# Side-chain edits to a minibinder of the phenol hydroxylase P2 protein

A tryptophan on one strand of the phenol hydroxylase P2 protein marks the site studied here, lying between an acidic helix and a cluster of other aromatic residues. An 81-residue minibinder covers this surface with its first and third helices.

Target sequence: MAVVGERSRYVGVDLTNGHVTDAVIESVEQDNPSAKITRFPGYAKVEAIEKLVINRETVEEALGEEWDTEDLQLIVTSYYGFIREWDDDQIIIQWDNV

Starting binder: SLAFGRQVIQQLLSTFRFYVEHFKNPAEVRRATRAFRDFLGNELPRAFREFLKGPQNKSARVRFRVAAARRLQRIYREAQQ

The predicted pose of the binder on its target:
Amino acid sequence: MAVVGERSRYVGVDLTNGHVTDAVIESVEQDNPSAKITRFPGYAKVEAIEKLVINRETVEEALGEEWDTEDLQLIVTSYYGFIREWDDDQIIIQWDNV
Amino acid sequence: SLAFGRQVIQQLLSTFRFYVEHFKNPAEVRRATRAFRDFLGNELPRAFREFLKGPQNKSARVRFRVAAARRLQRIYREAQQ
């Protein structure tokens, strides 16, 4: 019997190309075991199964400087899933299991 | 500010297309589409006009995005019932 979760339940964001996007990708790959990154000529699609977490601390480590999670909105072109959290420390996009 | 509003609408459209792919039957799709159309045509423009009356700093923009995204989440959940 197929469970609903066996369908692709990727959640994520599309990010414009750039230095901050590269740091976010590095953070996502470090902090999300199921991370799947797909690069296109103008943007990157950043996905994880059921839950994508973007942690300020690891983005800052990758950038080498302070980064405000609110500035993610400057590079996001699309997002897929449910925004569960967007505070000073992290952004969480999640597939809401019901 | 007009650019921000258009970006929010684009993000909501992308998210809604994602949700449509995950409904189990056409009745859920129809309910969600009707609610989404009403949201985009009525609730969101009204909320955006109120947003424009206040401070439009980074925090306010994030709060508006999150509120809009959560409204869409409710539309999705209600269409499944």

All structures are computed, and every statement about binding rests on a prediction rather than a measurement. Each variant is compared with the parent, the best design up to that point.

## p.Gln73Glu

Given p.Gln73Glu, predicted binding rises. This helix 3 position keeps its contact with target Phe82 but gives up a hydrogen bond to target Asp96, while binder Arg70 gains one to the backbone of target Ile83. The contacts offer no clear explanation. The edit is carried forward.

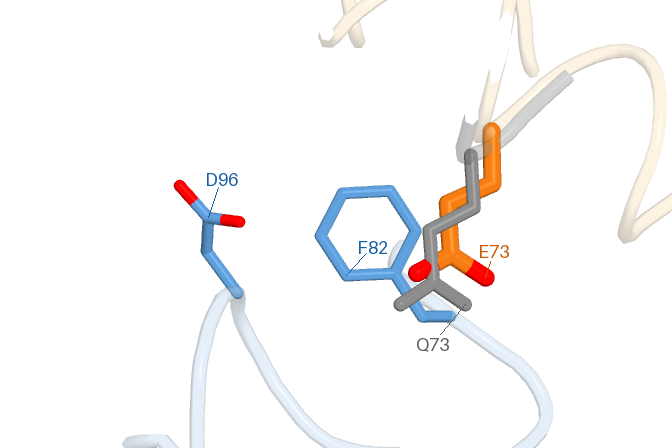
Position of p.Gln73Glu, with the old side chain gray, the new one orange, and target Phe82 and Asp96 blue. Here and below, any dashes link polar atoms that lie close in one sampled model; the text goes by what most predictions agree on, which may be fewer bonds.

## p.Gln11Leu

Introduced into the parent, p.Gln11Leu produces a loss in predicted binding. The helix 1 glutamine hydrogen-bonds to the backbone of target Val76, which leucine cannot do. The variant has no reliable modelled placement, leaving the cause uncertain.

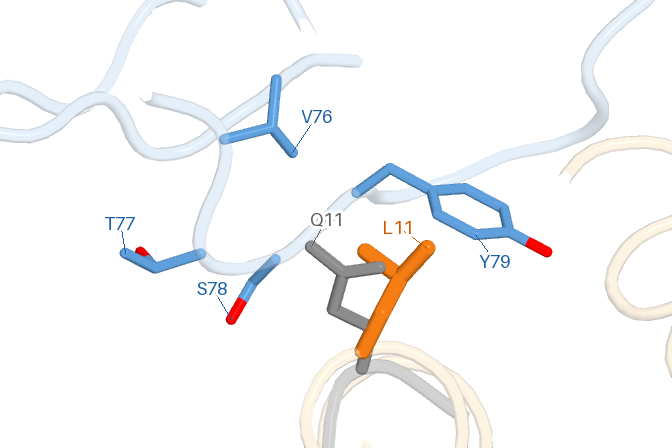
The p.Gln11Leu edit beside target Val76, Thr77, Ser78 and Tyr79.

## p.Val62Tyr

Applying p.Val62Tyr yields a binder predicted to be looser. The helix 3 valine rests against target Glu70 and Trp86. Tyrosine may be too large for that space, although its own contacts cannot be assigned.

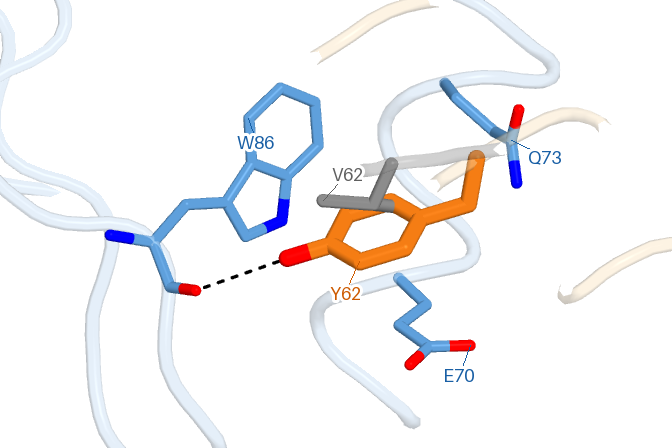
The p.Val62Tyr edit with target Glu70, Gln73 and Trp86.

## p.Tyr76Val

The expected effect of p.Tyr76Val is weaker binding. In the parent, this helix 3 tyrosine lies against target Phe82 and Trp95. The new arrangement is uncertain, but valine is probably too short to span both rings.

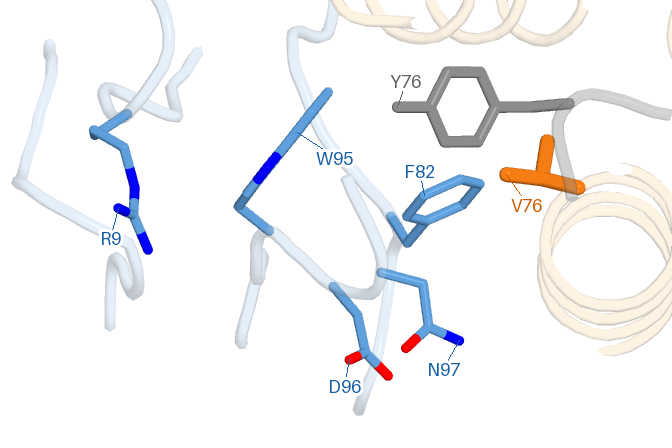
The p.Tyr76Val edit near target Phe82, Trp95 and Asp96.

## p.Tyr19Thr

With p.Tyr19Thr, computed binding drops. From helix 1, the tyrosine touches target Phe82 and Trp95 and hydrogen-bonds to the backbone of target Gly81. Threonine presumably lacks the reach for either role, and no dependable structure emerges.

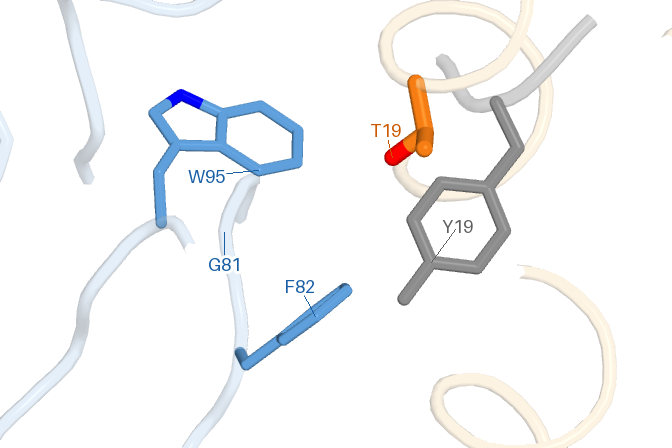
The p.Tyr19Thr edit with target Gly81, Phe82 and Trp95.

## p.Phe18His

In the parent, p.Phe18His produces no net change in predicted binding. The helix 1 phenylalanine contacts target Tyr80 and Trp95; histidine keeps the first and trades the second for hydrogen bonds to target Asp14 and Ser78. Binder Gln11 also loses its hydrogen bond, so gains and losses appear to cancel. Phenylalanine stays.

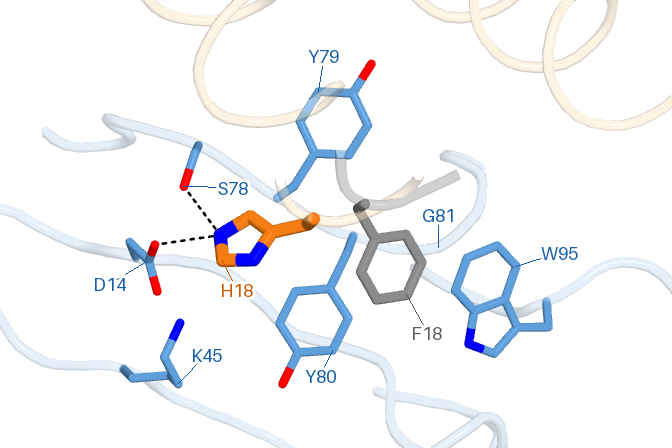
The p.Phe18His edit among target Asp14, Ser78, Tyr80 and Trp95.

## p.Glu73Ile + p.Tyr76Trp

Together, p.Glu73Ile + p.Tyr76Trp yield a much looser binder in the prediction. Both original residues touch target Phe82, and the tyrosine also meets target Trp95. The variant cannot be placed reliably, and the loss cannot be apportioned between the edits.

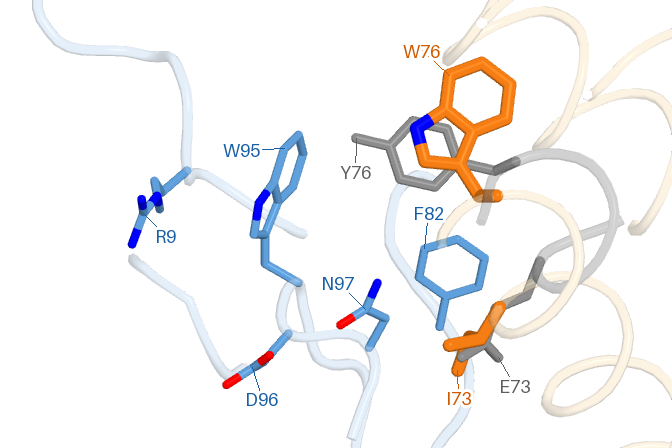
The p.Glu73Ile + p.Tyr76Trp edits near target Phe82 and Trp95.

## p.Val66Trp

The expected effect of p.Val66Trp is far weaker binding. This helix 3 valine sits directly on target Trp86. A bulky indole plausibly holds the helix away from the strand, though the model is too uncertain to show it.

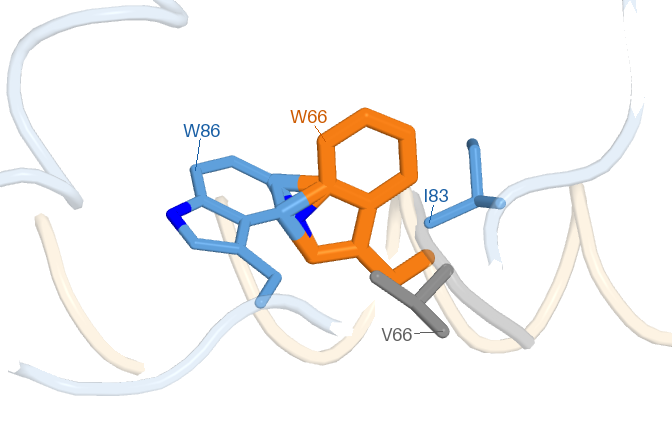
The p.Val66Trp edit beside target Ile83 and Trp86.

## p.Glu73Val

Given p.Glu73Val, predicted binding drops sharply. Glutamate lies along target Phe82, whereas valine's position is unresolved. Both variants with a β-branched, nonpolar residue here fare badly, suggesting a preference for a flexible polar side chain that suits a helix.

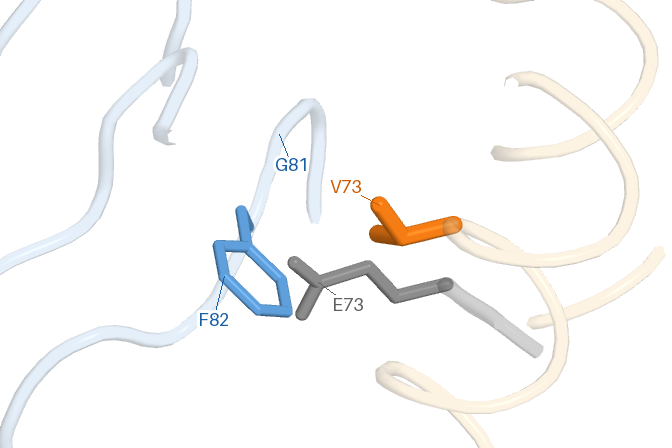
The p.Glu73Val edit with target Gly81 and Phe82.

## p.Thr15Ala

Introducing p.Thr15Ala produces a large gain in predicted binding. The helix 1 threonine touches target Tyr79 and hydrogen-bonds to its backbone; alanine keeps the packing without the hydroxyl. Binder Tyr19 now also rests on target Gly81, and binder Glu73 forms a salt bridge with target Arg84. The smaller, helix-favoring residue may let the binder seat more closely. The edit is retained.

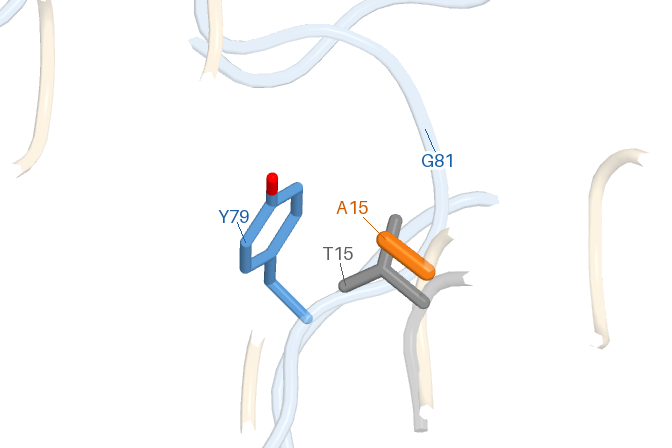
The p.Thr15Ala edit beside target Tyr79 and Gly81.

## p.Tyr19Phe

Applied to the new parent, p.Tyr19Phe yields a binder modelled as looser. The ring still meets target Gly81, Phe82 and Trp95, but the hydrogen bond to the glycine backbone disappears. The hydroxyl therefore seems to contribute beyond what the ring supplies.

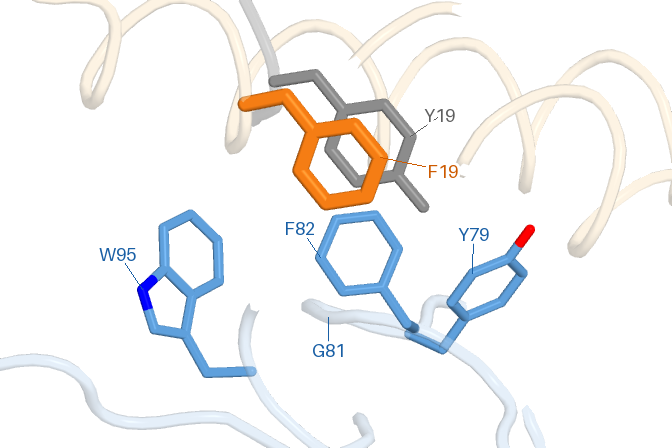
The p.Tyr19Phe edit with target Gly81, Phe82 and Trp95.

## p.Gln11Leu + p.Ser59Lys

The expected effect of p.Gln11Leu + p.Ser59Lys is stronger binding. Leucine gives up the hydrogen bond to target Val76 and lies along target Val76 through Tyr79. On helix 3, lysine replaces serine's hydrogen bond to target Glu70 with salt bridges to target Glu70 and Asp88.

Leucine alone is unfavorable in an earlier parent, so either lysine outweighs it or the intervening alanine at binder position 15 changes its fit. No variant separates these possibilities. Both edits are carried forward.

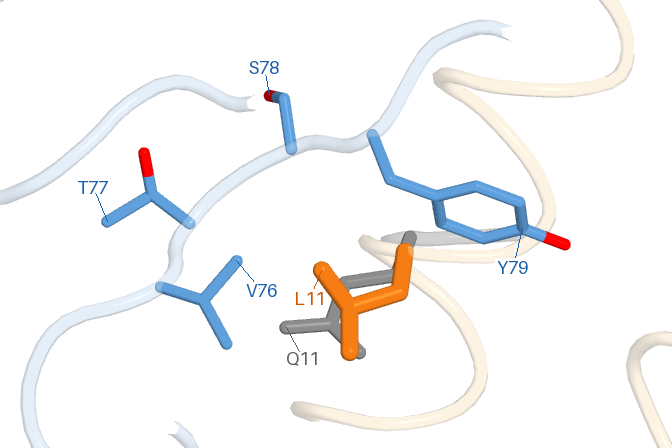
The p.Gln11Leu edit of this pair, with target Val76 through Tyr79.

## p.Tyr76Arg

With p.Tyr76Arg, computed binding falls steeply. No trustworthy complex shows where arginine goes, but like valine it probably cannot replace the tyrosine ring against target Phe82 and Trp95, despite its length.

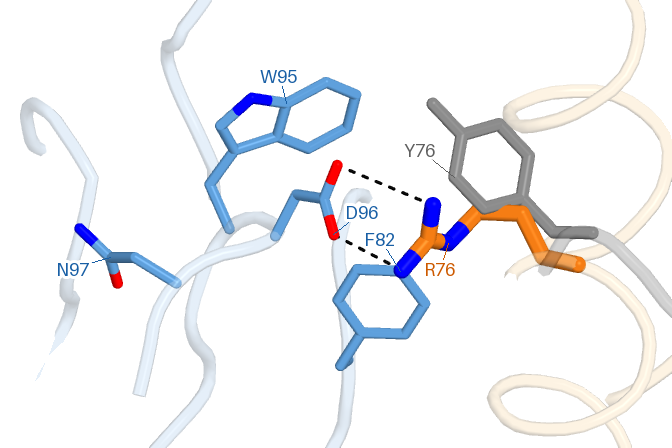
The p.Tyr76Arg edit near target Phe82, Trp95 and Asp96.

## p.Ser14Ile

Introduced into the parent, p.Ser14Ile produces a large loss in predicted binding. The helix 1 serine fits against target Ser78 and hydrogen-bonds to the backbone of target Tyr79. Isoleucine lacks the hydroxyl and may crowd the strand, although its contacts remain undetermined.

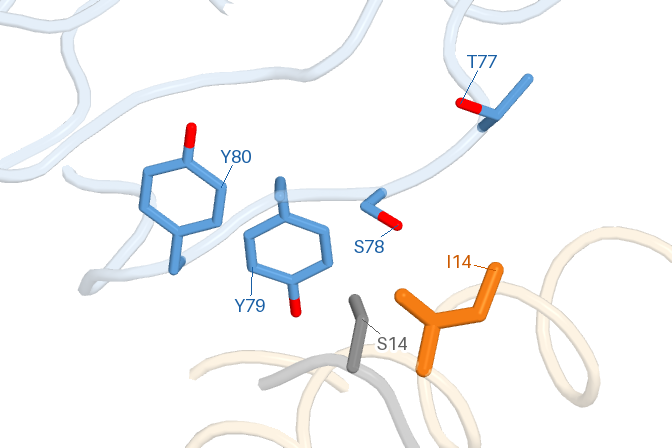
The p.Ser14Ile edit beside target Thr77 through Tyr80.

## p.His22Asp

Applying p.His22Asp yields a binder predicted to be tighter. This helix 1 position stays against target Trp95 and exchanges a hydrogen bond to the backbone of target Ser8 for a salt bridge with target Arg7. Binder Phe18 and Glu21 also engage target Arg9. Negative charge appears to suit this basic loop, and the edit is kept.

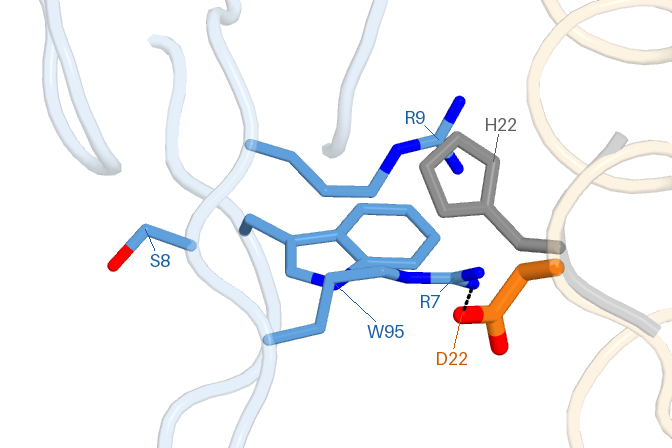
The p.His22Asp edit with target Arg7, Ser8, Arg9 and Trp95.

## p.Arg65Ile

Binding is expected to strengthen with p.Arg65Ile. The helix 3 arginine hydrogen-bonds to target Gln73 and touches both it and target Trp86; isoleucine keeps only the packing against the glutamine. That target residue also loses a bond to binder Lys58 but gains contacts with binder Phe4 and Gln7, perhaps because the shorter side chain leaves room. The edit joins the parent.

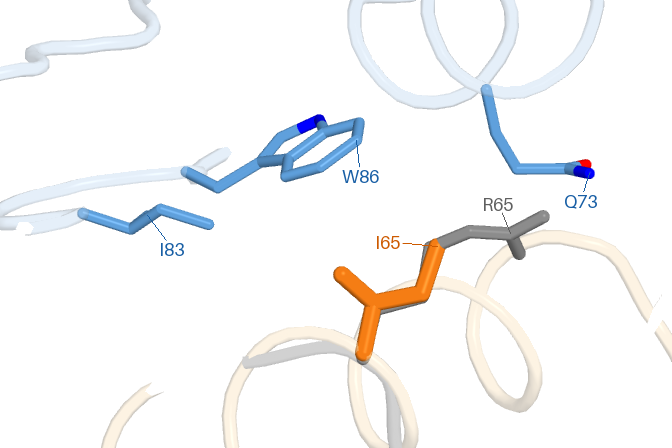
The p.Arg65Ile edit near target Gln73, Ile83 and Trp86.

## p.Asp22Glu

Given p.Asp22Glu, predicted binding stays level. In the current parent, aspartate contacts only target Trp95. Glutamate adds a salt bridge with target Arg9, but the backbone of binder Phe18 loses its hydrogen bond to that arginine, a seemingly even exchange. Aspartate stays.

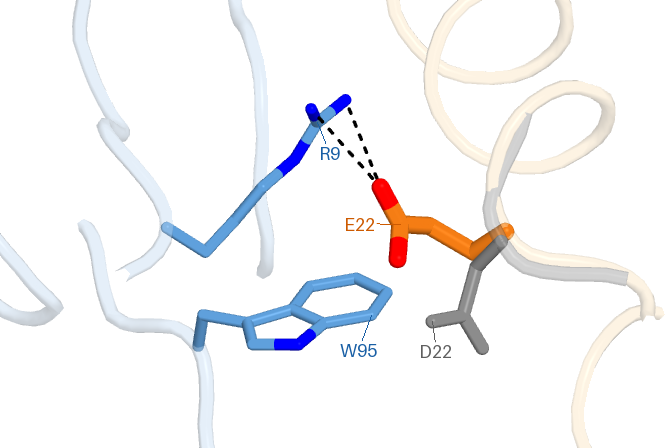
The p.Asp22Glu edit with target Arg9 and Trp95.

## p.Gln11Leu + p.Thr15Ala + p.His22Asp + p.Ser59Lys + p.Arg65Ile + p.Gln73Glu

The best design overall carries these six edits. It is predicted to bind far better than the starting binder, and its interface is modelled with confidence.

Final binder: SLAFGRQVIQLLLSAFRFYVEDFKNPAEVRRATRAFRDFLGNELPRAFREFLKGPQNKKARVRFIVAAARRLERIYREAQQ

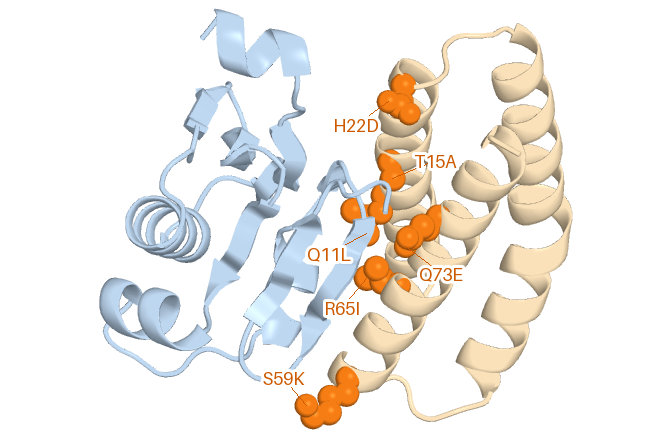
The final complex, with the target pale blue, the binder pale orange and the side chains that differ from the start as orange spheres.

On binder helix 1, the predictions favor small residues facing target Ser78 and Tyr79: serine at position 14 and alanine at 15. Around target Phe82 and Trp95, they favor binder Tyr19, with its hydroxyl, and binder Tyr76, alongside glutamate at position 73. Over target Trp86, they favor compact valines at binder positions 62 and 66, with isoleucine preferred to arginine at nearby 65.

At the edges, complementary charge appears useful. Either acidic residue serves at binder position 22, near the target's arginine-bearing loop. Binder Lys59 pairs with target Glu70 and Asp88, though it is supported only in combination with binder Leu11. The changes to avoid, by these predictions, are added bulk at binder positions 14, 62 and 66, replacement of either interface tyrosine, and β-branched nonpolar residues at position 73.